Q: What surface of the target does this binder cover?

A: The target is methylated-DNA--protein-cysteine methyltransferase from Actinomycetes. The 64-residue minibinder lies across a patch of helices and loops where arginines flank nonpolar side chains. All structures and binding outcomes here are computer predictions, not measurements.

Q: Here is the target: MTSTTRAHQSRDPRPRNHHTLLDSPYGELTLVATDGRLSGLYMSPHRHRPAQETFGERDATPFTEVTAQLRAYFAGELTTFDLPLHLEGTPFQRKVWELLTRIPYGETRSYGDLARELGNAGASRAVGLANGRNPVSVIVPCHRVVGADGSLTGYGGGVERKRALLAFERQGAASPADVLF

And the starting binder: SLRALFNSGDYEAAYREFRRLFEERARENDYDGYDDEDIRDMFSLAVRDNDADLLYIFLYLFFQ

A model of the two together, with the target as the first chain:
């Protein structure tokens, strides 16, 4: 019995996934929800964007609160997201993404800082790769992690978007007289 | 071994062995969130830094 094909596939498009589109200052965002929880936020282009067919049907219903908070964030009116997330990844990736959520608005950490928090100072390069694989950009703030020298690597939406988000947050976190660029 | 190949400078063979081991670990953990570029990036970092231990970090710590 020579099997052929359909038994082997990455994830089918599942009835449990839905997606919607949201305009933003950084271009159109694709939002994906799995079982009603936000599971993806992708810019265009985005380095590790999954195949379109994995996003399920277009349906804005699960995204009412997500889009409200994203609009408030881009308006400078929200600094902390409060949304249930569905994050799929290795245990290491999920630990990294959890640490990202603890970085305050307008602040940054180095990859080495996160590696030390994980108890493995030698893991900073693995942290960088996990950071670049963050499935929910902006809300899980991978843009807030930088190299020890300030370099902007490891962001799926691209270095220019990371720079713009950091500049945006720094102005929102400080008075105009305190902004230093 | 992967370490021996890497330390001897046979990077073509070391890369093939690293890729094989990584793909095996990914299968064991039902992980498919990587592509060939990811594997190449991991290996290139170890070569850049002359750090075979980084390869083992990717093979084991990354999946914990």
């Amino acid at each position: 019995m020579t099997s052929t094909t359909r038994a082997h596939q990455s994830r089918d498009p599942r009835p449990r996934n839905h997606h919607t589109l949201l305009d933003s200052p950084y271009g159109e965002l694709t939002l994906v929800a799995t079982d009603g929880r936000l599971s993806g936020l992708y810019m265009s282009p985005h380095r590790h964007r999954p195949a379109q067919e994995t996003f399920g049907e277009r349906d804005a219903t699960p995204f009412t609160e997500v889009t409200a908070q994203l609009r408030a964030y881009f308006a400078g009116e929200l600094t902390t997201f409060d949304l249930p997330l569905h994050l799929e990844g290795t245990p290491f990736q999920r630990k990294v993404w959890e640490l990202l959520t603890r970085i305050p608005y307008g602040e940054t950490r180095s990859y080495g800082d996160l590696a030390r928090e994980l108890g493995n100072a030698g893991a900073s390069r693995a942290v960088g790769l996990a950071n670049g694989r963050n499935p929910v950009s902006v809300i899980v703030p991978c843009h807030r992690v930088v190299g020890a020298d300030g370099s902007l690597t490891g962001y799926g939406g691209g270095v220019e978007r990371k720079r713009a988000l950091l500049a945006f947050e720094r102005q929102g976190a400080a008075s105009p007289a305190d902004v230093l660029f | 071994s992967l370490r021996a190949l890497f330390n001897s400078g046979d990077y073509e063979a070391a890369y093939r062995e690293f890729r094989r081991l990584f793909e095996e670990r990914a299968r064991e953990n039902d992980y498919d969130g990587y592509d060939d570029e990811d594997i190449r990036d991991m290996f290139s970092l170890a070569v850049r830094d002359n750090d075979a231990d980084l390869l083992y970090i990717f093979l084991y710590l990354f999946f914990q």

The first step changes binder Phe63 to Trp, in helix 4, and Gln64 to Leu, at the tail. What happens?

A: Predicted binding is greatly improved, and this becomes the current lead. Phe63 only grazes target Thr90 and Pro91, whereas the larger Trp rests against Thr90. Position 64 trades a backbone hydrogen bond with target Phe92 for one with Lys95. Either change could be responsible.

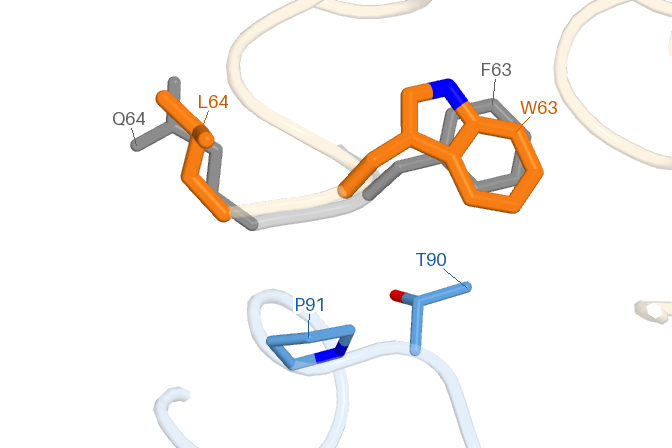
Phe63 to Trp and Gln64 to Leu near target Thr90 and Pro91, with old side chains gray, new ones orange and target residues blue. These views use one predicted model apiece and draw its polar contacts as dashes; only those that persist from model to model count as bonds in the text.

Q: What about Leu45 to Asp in helix 3, with Leu54 to Asp in helix 4?

A: Predicted binding is sharply reduced, and no reliable pose emerges. The leucines lie against target Leu129 and Arg125, respectively. Short, charged aspartates probably cannot replace that nonpolar contact.

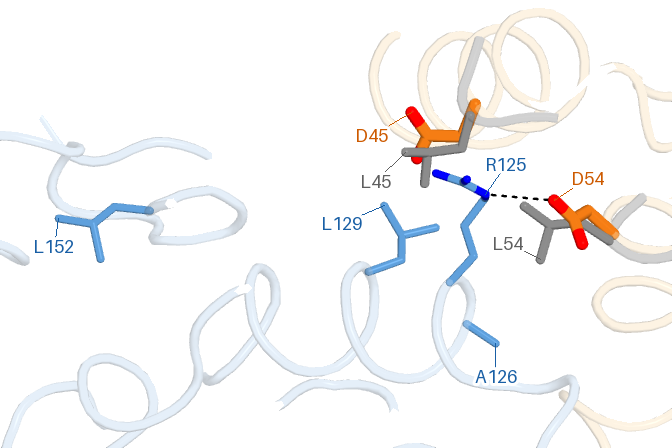
Leu45 to Asp and Leu54 to Asp near target Arg125 and Leu129.

Q: And Asp38 to Lys in helix 3, with Phe58 to Trp in helix 4?

A: Predicted binding is greatly reduced, leaving the binder's placement uncertain. Asp38 forms a salt bridge with target Arg133, which lysine would likely repel. Phe58 fits against target Ala126 and Leu129, where Trp may be too bulky.

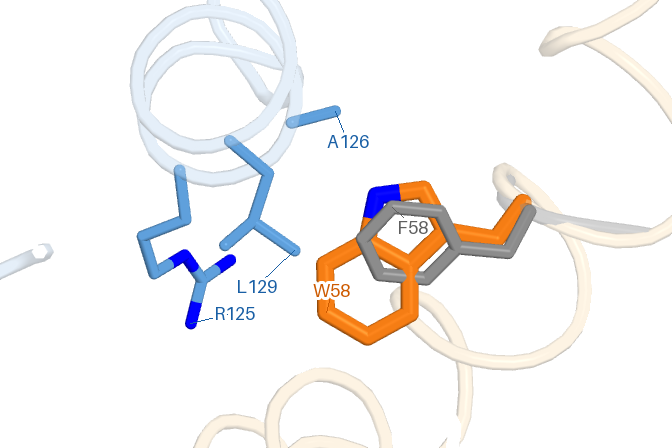
Phe58 to Trp, overlaid on the earlier pose, near target Arg125, Ala126 and Leu129.

Q: How does Phe62 to Tyr, in helix 4, fare?

A: Predicted binding is improved, so Tyr62 joins the current lead. It preserves the backbone hydrogen bond to target Thr90 and the packing against Thr90, Phe92 and Gln93. It adds a hydrogen bond to Gln93 and another between its own backbone and that of Phe92. The hydroxyl seems to suit this partly polar site.

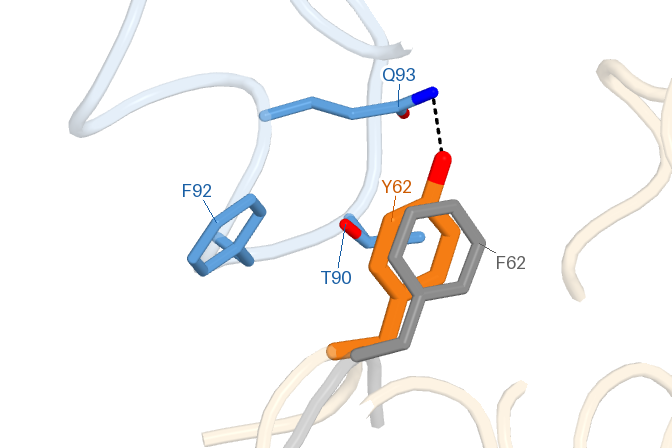
Phe62 to Tyr beside target Thr90, Phe92 and Gln93.

Q: What follows from Gly33 to Trp, in the loop before helix 3, and Glu37 to Thr, within that helix?

A: Predicted binding is much reduced. Gly33 sits at the fringe of target Arg133, while Trp only brushes Ser10, Arg11 and Glu88. Thr37 gives up a salt bridge with target Arg47 for hydrogen bonds to Arg133, which binder Asp38 now also leans against. The binder shifts, and its Tyr31 loses a hydrogen bond to target Gln93. The gains apparently cannot cover the losses.

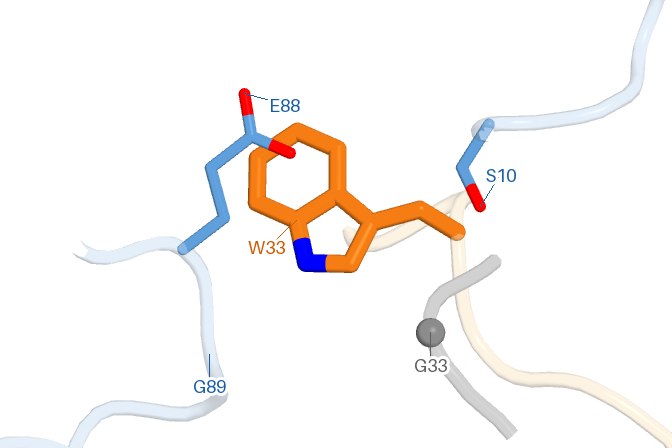
Gly33 to Trp with target Ser10, Glu88 and Gly89.

Q: Suppose Asp35 to Ile, in the same loop, comes with Asp38 to Glu?

A: That leaves predicted binding greatly reduced. Both aspartates pair with target Arg133; Glu38 still does, but Ile35 finds no lasting partner. The binder moves, losing the bridge from its Glu37 to target Arg47 and the hydrogen bonds from its Tyr31 and Tyr62 to target Gln93. The aspartates may help position the whole interface.

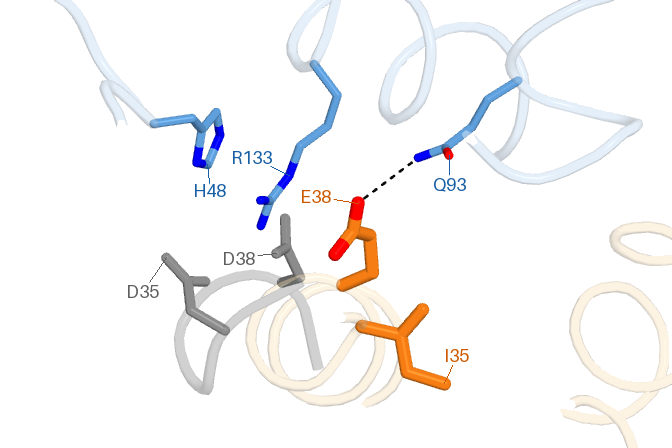
Asp35 to Ile and Asp38 to Glu with target His48, Gln93 and Arg133.

Q: What does Leu54 to Tyr do alone?

A: Predicted binding is reduced. Tyr keeps the contact with target Arg125 and adds hydrogen bonds to the backbone of Gly122 and Arg125. Binder Leu45 and Asp49 also settle against that arginine, but binder Asp51 loses its salt bridge to it. The contacts alone do not clearly explain the decline.

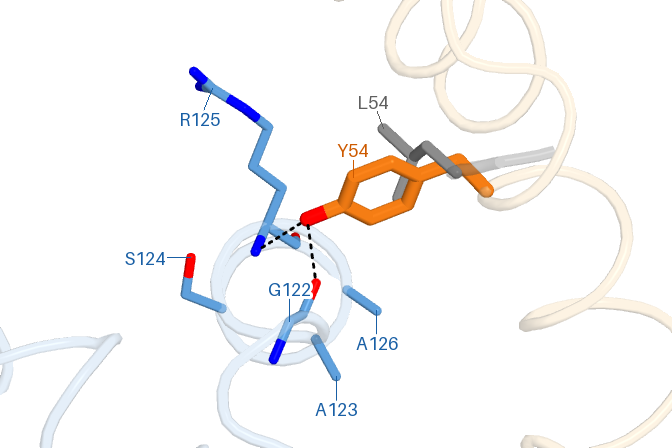
Leu54 to Tyr beside target Gly122 through Ala126.

Q: And Leu45 to Val, together with Leu61 to Tyr in helix 4?

A: Here too, predicted binding is reduced. Position 45 switches from target Leu129 to Arg125. Tyr61 retains leucine's contact with target Asn120, reaches Phe92 and Ala123, and hydrogen bonds to the backbone of Leu118. Losing the Leu129 contact may outweigh this, though the changes cannot be separated.

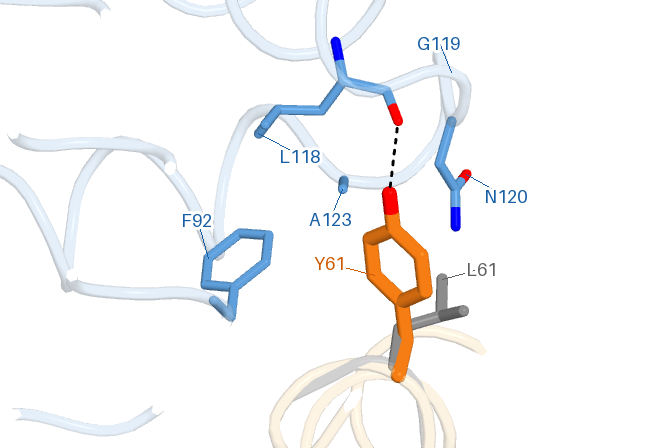
Leu61 to Tyr among target Phe92, Leu118, Asn120 and Ala123.

Q: The next step pairs Tyr31 to Lys, in the loop, with Glu37 to Thr. What results?

A: Predicted binding is strongly reduced, with no dependable pose. Tyr31 lies on target Gly89 and Thr90 and hydrogen bonds to Gln93, while Glu37 pairs with target Arg47. Removing both ring and acid plausibly loosens two attachment points.

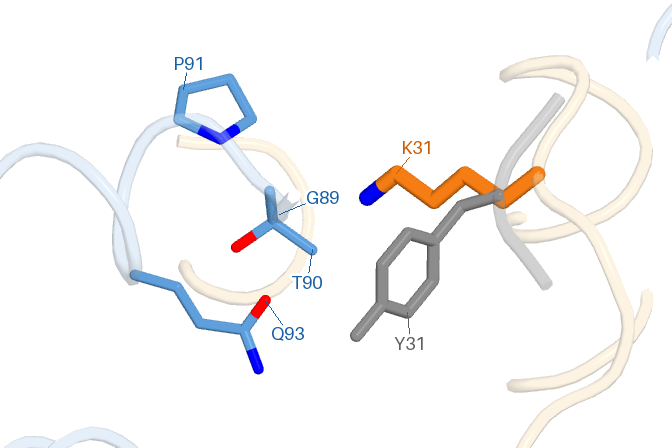
Tyr31 to Lys, overlaid on the earlier pose, near target Gly89, Thr90 and Gln93.

Q: What about Leu54 to Ala?

A: Predicted binding is greatly reduced. Alanine scarcely reaches target Arg125, although binder Leu45 picks up contact there. Given the tyrosine result, leucine seems well sized to support the arginine's hydrocarbon stem.

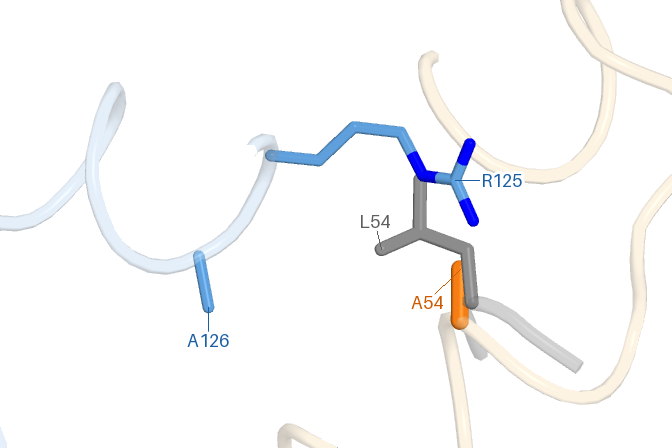
Leu54 to Ala beside target Arg125 and Ala126.

Q: How does Asp41 to Tyr, in helix 3, turn out?

A: Predicted binding is reduced by a wide margin. A salt bridge with target Arg47 gives way to ring contacts with Leu129 and Tyr155, and binder Leu45 loses touch with Leu129. The charge pair appears more valuable than the added bulk.

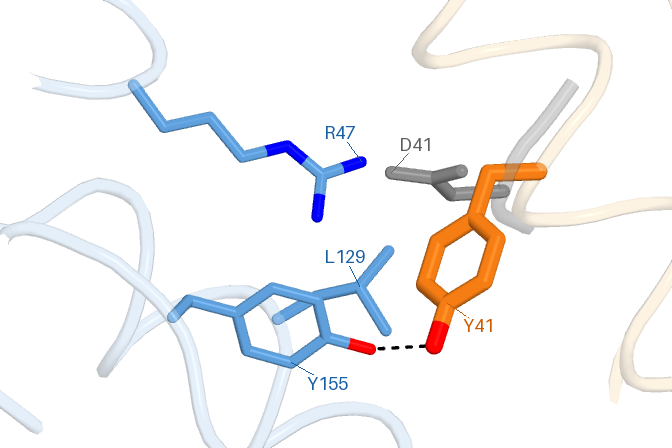
Asp41 to Tyr with target Arg47, Leu129 and Tyr155.

Q: And Met42 to Phe, also in helix 3, with Tyr62 to Asn?

A: Predicted binding is steeply reduced, and the binder cannot be placed with confidence. Flexible Met42 touches target Leu129, where a rigid ring may fit poorly. Asn is probably too small to reproduce tyrosine's contacts with target Thr90, Phe92 and Gln93.

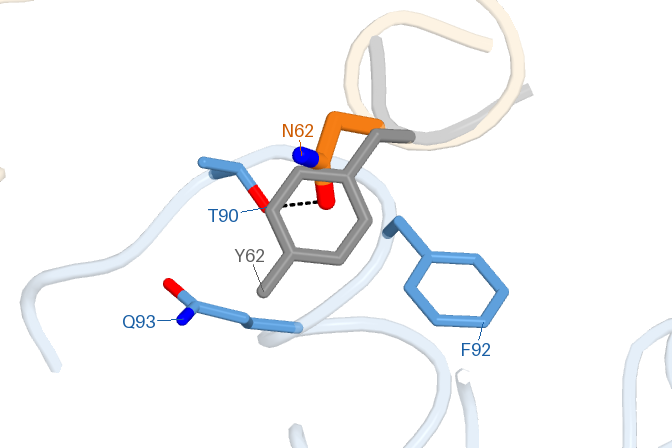
Tyr62 to Asn near target Thr90, Phe92 and Gln93.

Q: What if Asp35 to Met accompanies Tyr62 to Trp?

A: Again predicted binding is greatly reduced, without a trustworthy pose. Met cannot form the salt bridge to target Arg133, and Trp may crowd the site where tyrosine bonds to target Gln93. Either could account for it.

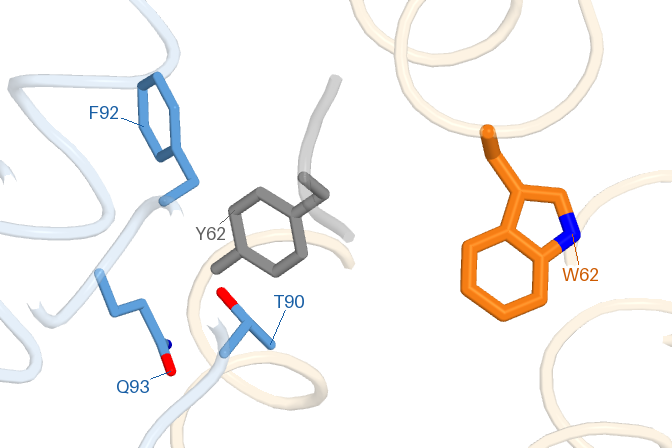
Tyr62 to Trp, overlaid on the earlier pose, near target Thr90, Phe92 and Gln93.

Q: How about Asp41 to Arg with Leu64 to Val?

A: Predicted binding is heavily reduced, and the pose is unresolved. Arg41 would put a positive charge where aspartate pairs with target Arg47, making repulsion a likely cause. Valine might also disturb the tail's backbone hydrogen bond to target Lys95.

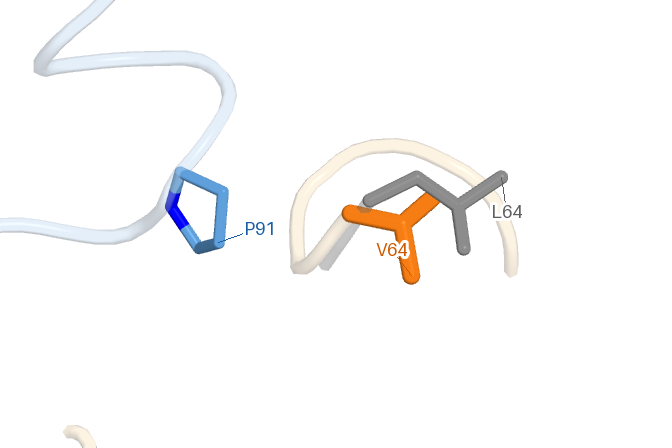
Leu64 to Val, overlaid on the earlier pose, near target Pro91.

Q: And Tyr31 to Phe, with Arg48 to Glu in helix 3?

A: Predicted binding is improved, and both enter the current lead. Phe31 stays against target Gly89 and Thr90 but gives up the hydrogen bond to Gln93. Arg48 hardly meets target Arg125, whereas Glu forms a salt bridge with it. Binder Leu45 gains contact with that arginine as binder Asp51 loses its bridge. Swapping a like charge for an opposite one plausibly helps, but neither change appears alone.

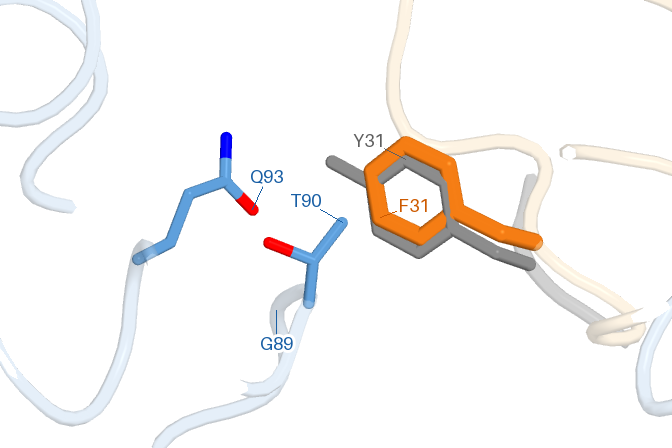
Tyr31 to Phe beside target Gly89, Thr90 and Gln93.

Q: Which design is best overall?

A: The current lead, which carries Phe31, Glu48, Tyr62, Trp63 and Leu64. Its predicted binding is greatly improved over the start, and its interface is modelled with confidence.

Its sequence is: SLRALFNSGDYEAAYREFRRLFEERARENDFDGYDDEDIRDMFSLAVEDNDADLLYIFLYLYWL

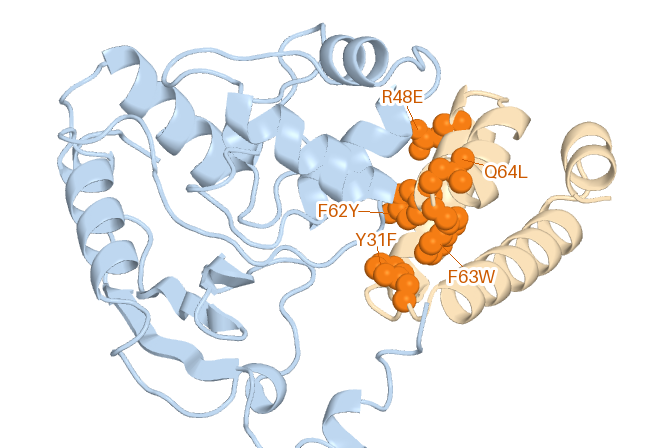
The final complex, with the target pale blue, the binder pale orange and side chains that differ from the start as orange spheres.

Q: So what does this target want from a binder?

A: The predictions favor acids facing the target's arginines: binder Glu37 and Asp41 for Arg47, Asp35 and Asp38 for Arg133, and Glu48 and Asp49 for Arg125. Nonpolar binder residues Met42, Leu45, Leu54 and Phe58 cover target Arg125, Ala126 and Leu129, with leucine preferred at 54 over Ala or Tyr.

Around target Thr90, they favor aromatic rings at binder positions 31, 62 and 63. Tyr62, which both packs and hydrogen bonds, has the clearest support; the others arrive in paired changes.

They disfavor removing or reversing the acids, putting charge in place of the packing leucines, and assuming that a bulkier side chain with more contacts will help.